# Reading a nanobody interface, substitution by substitution

Our starting design is a nanobody with no reliably predicted position on its target, a head-tail adaptor protein from Actinomycetes.

Target sequence: MSSADTIGLWHGIQRNTENASFAVNDIYRESDASVRVLLRVAAPEVQHHTLRIGETFPVRDETWKLAELTGWPSEDDWTVVLRRVTAASA

Starting nanobody: QVQLVETGGGLVQPGGSLRLSCTASGFPLEWFGMNWVRQAPGKGLEWLSSIKSRIGTTTYADSVKGRFTISRDNAKNTLYLQMNSLQPDDTAVYFCARDALSLSGSLFAYWGQGTQVTVSS

Backbone model:
Amino acid sequence: MSSADTIGLWHGIQRNTENASFAVNDIYRESDASVRVLLRVAAPEVQHHTLRIGETFPVRDETWKLAELTGWPSEDDWTVVLRRVTAASA
Amino acid sequence: QVQLVETGGGLVQPGGSLRLSCTASGFPLEWFGMNWVRQAPGKGLEWLSSIKSRIGTTTYADSVKGRFTISRDNAKNTLYLQMNSLQPDDTAVYFCARDALSLSGSLFAYWGQGTQVTVSS
């Protein structure tokens, strides 16, 4: 279930919050141990981020993290999880 | 926090049926591939069945195909294993497990505590 702090993305969808829209444009293998996720974020202008798992990115005045990737490299059974970083998260 | 809790195990006679449940908290079940595995006394883990995220395509090990059915109820965030025609060889602890993170090297990321199924006359 998506919440204000957590977004799930998969092949062919866009998720919207009050402040932004999110979609995954691509996932590709960078090395044996790492992948890159090409994330499209509109808030309201479109920005693209190329992220490794665990990296953060800005959305307006919020900070979000590319938290999880599961199911990849399955062609259409993967899930990317984004989480909003809160000031109290430690 | 991610948690998986299996229930529904018990003692059943050969030929009987049981339905196992696995209730997930901390994540929506349909975001991830989900699995049933079992461990018989003195044996290693045996994968039984998987259901893919969202689309819900199911796969089964040959040893249970036709007898066991994996399903889920997304509204209850619960995974099921319907087991029919149970035999003594099906005696095991049954676990539900969420697919591992990509590139982690593990088969599964999270496991439940397991539920015991005993098939004896």

All structures and effects on binding described here are computed, not measured in a laboratory. Residues are numbered sequentially along each chain, without an antibody scheme. Each variant is built on and compared with the best design so far, called the reference.

## Trp31Leu

What happens when leucine replaces a tryptophan in CDR1, the nanobody's first binding loop? Trp31Leu is expected to hurt. Neither design has a dependable placement, so contacts cannot tell us why.

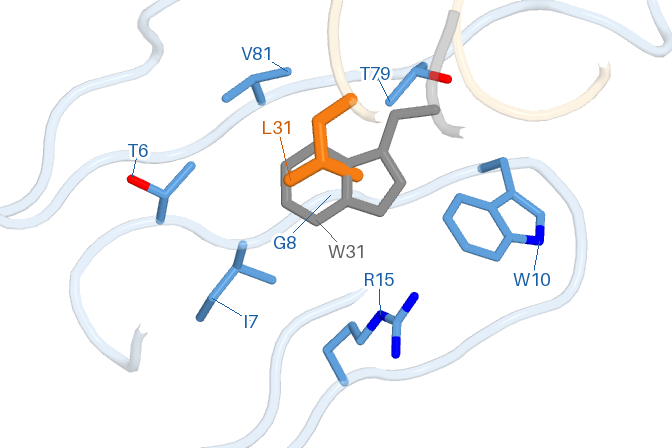
Trp31Leu, with the old side chain gray, the new one orange and target residues, including Trp10 and Thr79, blue. In every panel, a dashed line is a polar contact in that particular model; a bond that most other predictions lack is treated as absent in the text.

## Ser102Gly

How about removing a side chain in CDR3? Ser102Gly gives a poorer predicted binder. Glycine generally loosens a loop, but with the placement still uncertain, that explanation is only a guess.

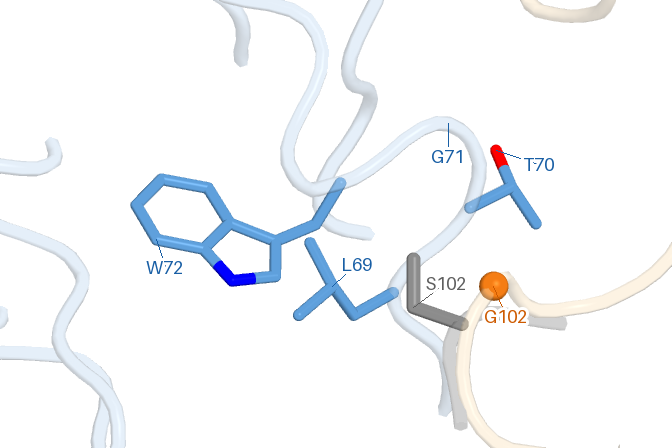
Ser102Gly with target residues Leu69 to Trp72.

## Ser53Phe/Arg54Asn

What if CDR2 gains an aromatic ring and loses a positive charge? Ser53Phe/Arg54Asn is predicted to be damaging. There are no trustworthy contacts to inspect, and either substitution could be responsible.

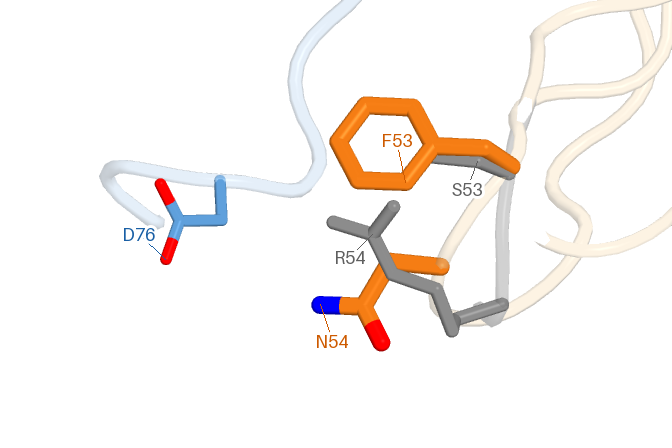
Ser53Phe/Arg54Asn with target Asp76, the old binder overlaid on the new pose.

## Trp31His/Lys52His

How do histidines fare in CDR1 and CDR2? Trp31His/Lys52His is expected to be a weaker binder. Its position on the target is again unresolved, and the starting design remains the reference.

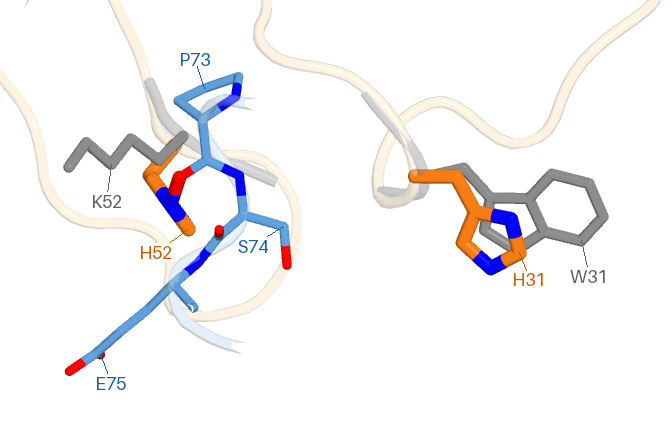
Trp31His/Lys52His with target Pro73, Ser74 and Glu75, the old binder overlaid on the new pose.

## Ser102Val

What does a small, branched hydrocarbon do in CDR3? Ser102Val is expected to help greatly and becomes the reference. The nanobody now adopts a well-defined position, with Val102 against target Leu69, Thr70 and Trp72 and its backbone hydrogen-bonded to that of Leu69. Valine probably suits this largely nonpolar patch better than serine, and its preference for an extended backbone may support the pairing.

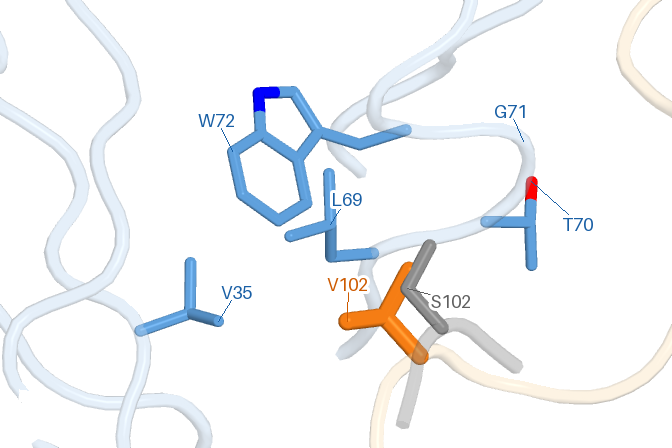
Ser102Val with target Val35, Leu69, Thr70 and Trp72.

## Asp99Glu/Leu101Ser

Suppose CDR3 takes a longer acid and trades a leucine for serine: what follows? Asp99Glu/Leu101Ser is a far better predicted binder, and both substitutions are carried forward.

Binder Asp99 lies near the like-charged target Asp77, whereas Glu99 touches and hydrogen-bonds to target Thr70. Ser101 keeps leucine's contact with target Glu68 and adds a hydrogen bond to the target's Leu69 backbone, although Val102 loses touch with Thr70. Reduced repulsion and new hydrogen bonds may both contribute, but their shares cannot be separated.

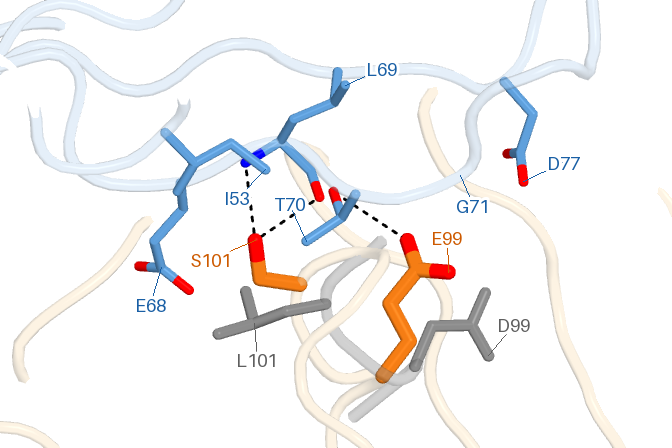
Asp99Glu/Leu101Ser with target Glu68, Leu69, Thr70 and Asp77.

## Arg98Tyr/Ala100Lys

Does it matter where CDR3 carries its positive charge? Arg98Tyr/Ala100Lys is predicted to be severely damaging. In the reference, Arg98 forms a salt bridge with target Glu68, while Ala100 only grazes target Leu69 and Thr70. The variant can no longer be placed reliably, plausibly because the bridge is gone, though lysine may contribute.

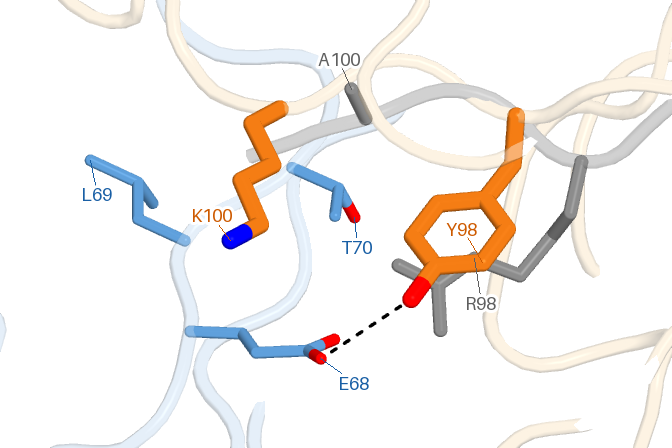
Arg98Tyr/Ala100Lys with target Glu68, Leu69 and Thr70.

## Ile55Gly/Ala100Ile

What about less bulk in CDR2 and more in CDR3? Ile55Gly/Ala100Ile is expected to hurt. Binder position 55 exchanges packing against target Asp76 for a backbone hydrogen bond to Asp77, and Ile100 stays as peripheral as alanine. Binder Trp31 and Arg54 gain contacts with target Thr79 and Asp77, respectively, but Ser101 leaves target Glu68. The lost packing may outweigh the gains.

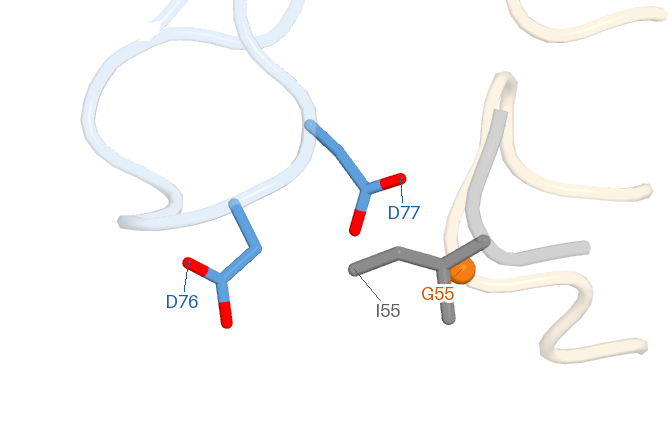
Ile55Gly with target Asp76 and Asp77.

## Arg54Met/Val102Leu

How does an uncharged position 54 combine with a larger position 102? Arg54Met/Val102Leu is expected to be a much weaker binder. Methionine still rests on target Trp10 and gains a backbone hydrogen bond to Asp77, but lacks arginine's bonds to Thr79 and the Trp78 backbone.

Leu102 reaches target Val35, while its neighbour Leu103 loses target Ser34 and Val35. Binder Ser53 also loses its bond to the Asp77 backbone. Either substitution could account for the decline.

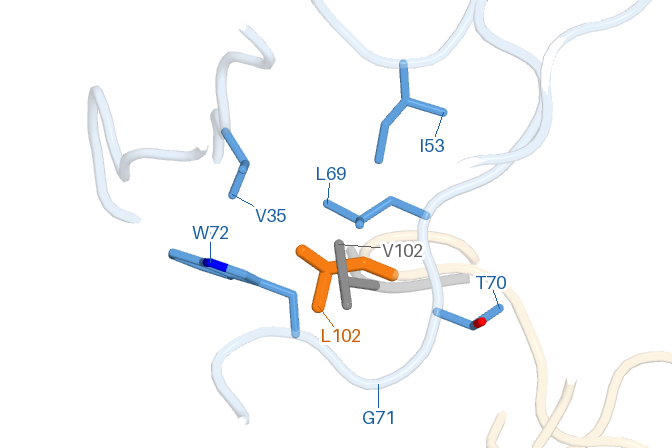
Val102Leu with target Val35, Leu69 and Trp72.

## Ala100Tyr/Leu103Phe

What do aromatic rings bring to CDR3? Ala100Tyr/Leu103Phe is a far poorer predicted binder. Phe103 covers the same target stretch as leucine, Ala33 to Val35, and Tyr100 merely brushes target Thr70. Binder Ser101 loses its packing with target Glu68, but these changes hardly explain so large a drop.

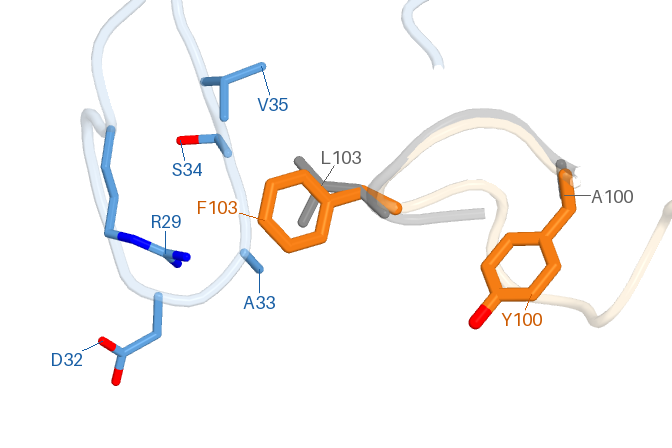
Ala100Tyr/Leu103Phe with target Ala33, Ser34 and Val35.

## Arg98Tyr/Val102Ile

And if tyrosine at 98 comes with isoleucine at 102? Arg98Tyr/Val102Ile is expected to hurt badly. The salt bridge to target Glu68 is removed, and the placement becomes too uncertain to assign Ile102 any contacts. Both variants containing Arg98Tyr behave this way, which suggests that the arginine is an anchor, although it is never changed alone.

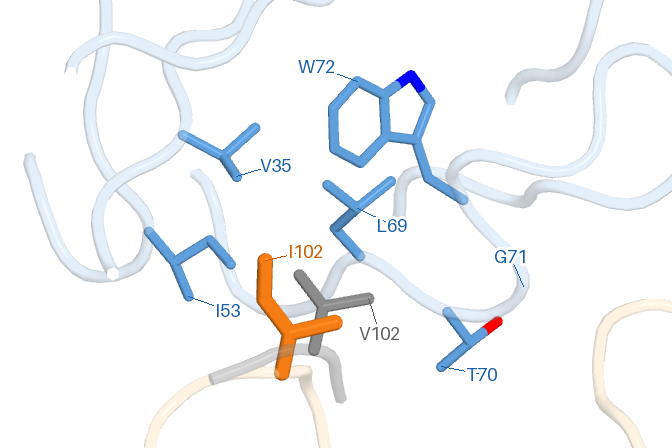
Val102Ile with target Val35, Ile53, Leu69 and Trp72.

## Lys52Arg/Ile55Val

How does CDR2 respond to conservative exchanges? Lys52Arg/Ile55Val is predicted to be tolerated, with about the same outcome, so the reference stays. Arg52 adds a salt bridge to lysine's contact with target Asp77, while the shorter Val55 no longer holds target Asp76. Gain and loss may cancel.

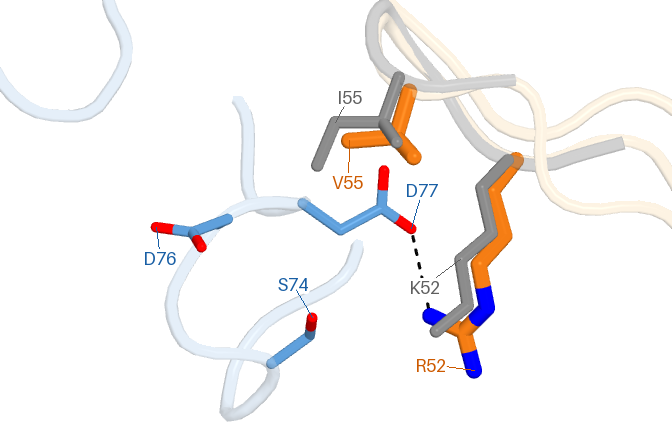
Lys52Arg/Ile55Val with target Ser74, Asp76 and Asp77.

## Pro28Val/Ser53Glu

What comes of replacing a CDR1 proline and adding an acid to CDR2? Pro28Val/Ser53Glu is predicted to be highly damaging. Binder Ser53 hydrogen-bonds to target Asp77, whereas Glu53 only lies against it, probably bringing like charges together. Position 28 loses a marginal contact with target Met1, and Ile55 leaves target Asp76, although Arg54 gains a bond to that residue's backbone. Glutamate is the likelier cause, but is not tested separately.

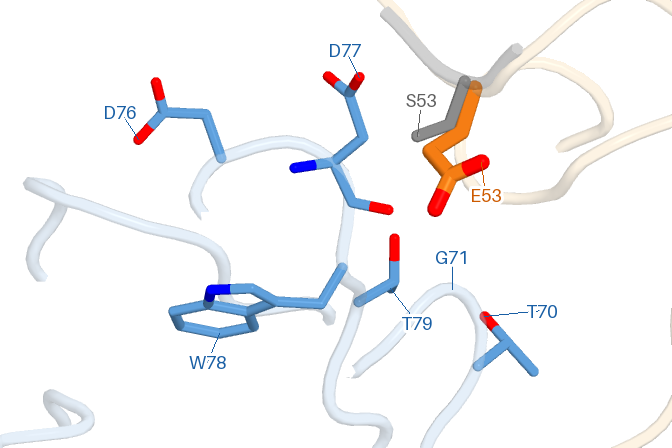
Ser53Glu with target Asp76, Asp77, Trp78 and Thr79.

## Trp31Ile/Ser101Thr

How do branched side chains fare at 31 and 101? Trp31Ile/Ser101Thr is expected to be a much weaker binder. Trp31 spreads across target Met1, Ser2, Thr6, Ile7, Gly8 and Trp10, while isoleucine reaches only Met1, Trp10 and Thr79. Thr101 touches target Ile53 but gives up serine's contacts with Glu68 and the Leu69 backbone. Binder Val102 regains target Thr70, apparently too little to compensate.

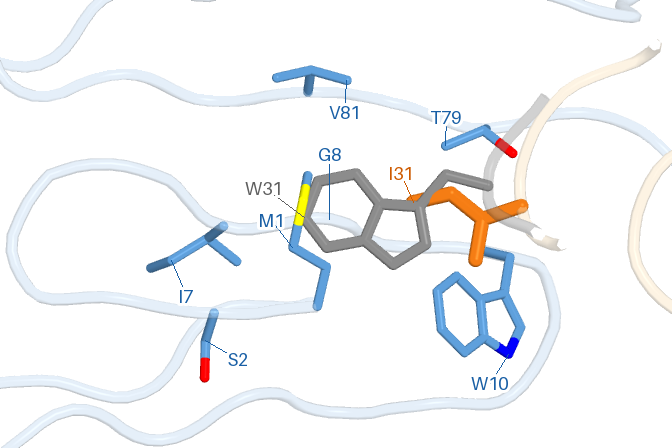
Trp31Ile with target Met1, Gly8, Trp10 and Thr79.

## Trp31Thr

What happens when position 31 alone becomes threonine? Trp31Thr gives a poorer predicted binder. Threonine keeps the backbone hydrogen bond to target Thr79 and sits against that residue, but the ring's broad coverage disappears. Elsewhere, binder Phe32 gains target Met1 and Lys52 forms a salt bridge with target Asp77, while Ser53 loses hydrogen bonds there. Tryptophan's large, flat surface seems hard to replace.

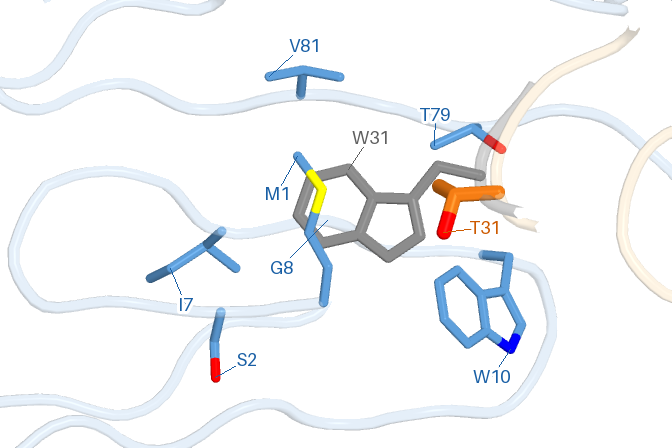
Trp31Thr with target Met1, Ile7, Trp10 and Thr79.

## Arg54Lys/Val102Ile

What if lysine at 54 accompanies isoleucine at 102? Arg54Lys/Val102Ile is predicted to be advantageous and becomes the reference. Lysine preserves arginine's contacts with target Trp10, Trp78 and Thr79 and adds a hydrogen bond to the Asp77 backbone.

Ile102 stays paired with target Leu69 and trades Trp72 for target Val35 and Ile53, while binder Ile55 loses target Asp76. Unlike Arg54Met/Val102Leu, this pair keeps a charged hydrogen-bond donor and preserves Leu103's packing, which may explain the difference.

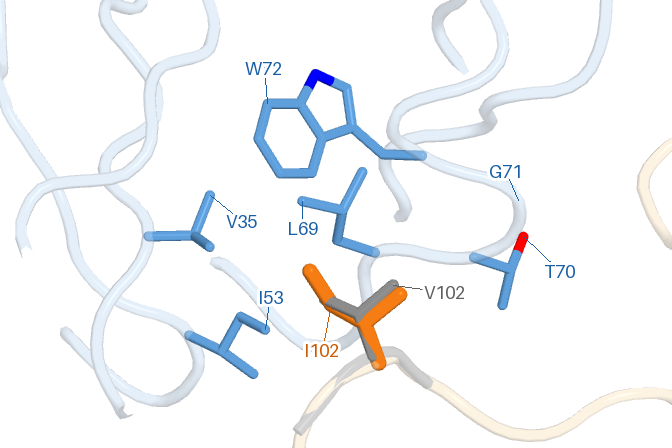
Val102Ile with target Val35, Ile53, Leu69 and Trp72.

## Ile102Trp

How does the same patch receive tryptophan? Ile102Trp is expected to hurt. The ring retains isoleucine's partners and adds target Ala33, Ser34 and Trp72, but binder Leu103 loses Ser34 and Val35. Tryptophan seems to take surface from its own neighbour, so a wider reach need not improve the whole interface.

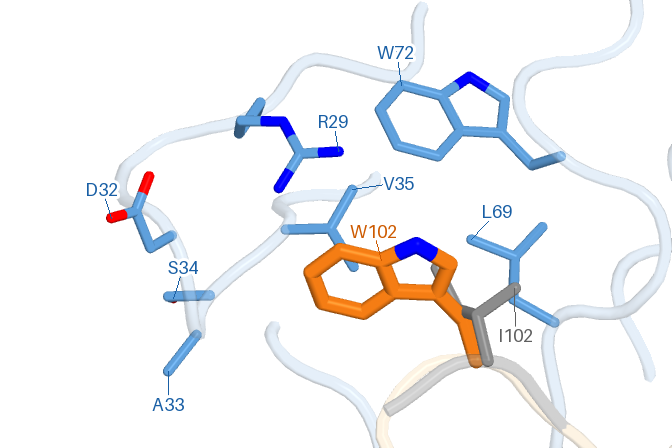
Ile102Trp with target Ala33, Ser34, Val35, Leu69 and Trp72.

## Ser53Pro/Lys54Arg

What does proline do in CDR2 beside a restored arginine? Ser53Pro/Lys54Arg is expected to be a stronger binder and becomes the reference. Pro53 rests against target Asp77, replacing serine's hydrogen bond to its backbone. Arg54 keeps target Trp10, Trp78 and Thr79, and bonds to the backbone of Asp76 instead of Asp77. Proline may steady the loop, but the contacts alone do not explain the gain, and neither substitution is isolated.

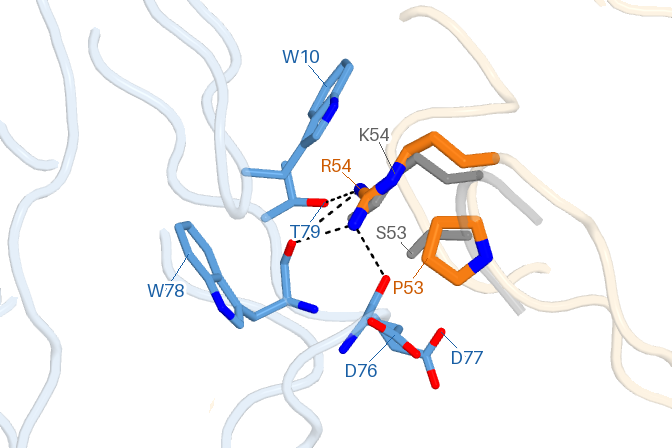
Ser53Pro/Lys54Arg with target Trp10 and Asp76 to Thr79.

## Ser53Pro/Asp99Glu/Leu101Ser/Ser102Ile

These net substitutions define the best design of the series, a far better predicted binder than the start, with a confidently modelled interface.

Final nanobody: QVQLVETGGGLVQPGGSLRLSCTASGFPLEWFGMNWVRQAPGKGLEWLSSIKPRIGTTTYADSVKGRFTISRDNAKNTLYLQMNSLQPDDTAVYFCAREASILSGSLFAYWGQGTQVTVSS

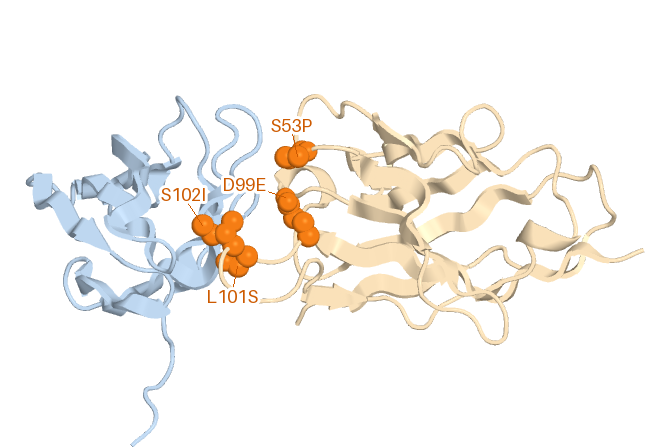
The final complex, with the target pale blue, the binder pale orange and side chains that differ from the start as orange spheres.

So what does this target want from a binder? In CDR3, the predictions favor valine or isoleucine at 102, backbone-paired with target Leu69 and leaving room for Leu103 on target Ala33 to Val35. They also favor Arg98 opposite target Glu68, and the combination of Glu99 against target Thr70 with a small, polar Ser101 bonding to the Leu69 backbone.

In CDR1, they favor tryptophan's broad ring at 31, across the target's N-terminal residues and Trp10. In CDR2, they favor a positive residue at 52 beside target Asp77 and a positive hydrogen-bond donor at 54, with the best result from Pro53 and Arg54 together.

The predictions argue against shrinking Trp31 and against glycine or tryptophan at 102. On the less direct evidence of paired substitutions, they also discourage removing the charge at 54 or 98, placing an acid at 53 and adding bulk at 100.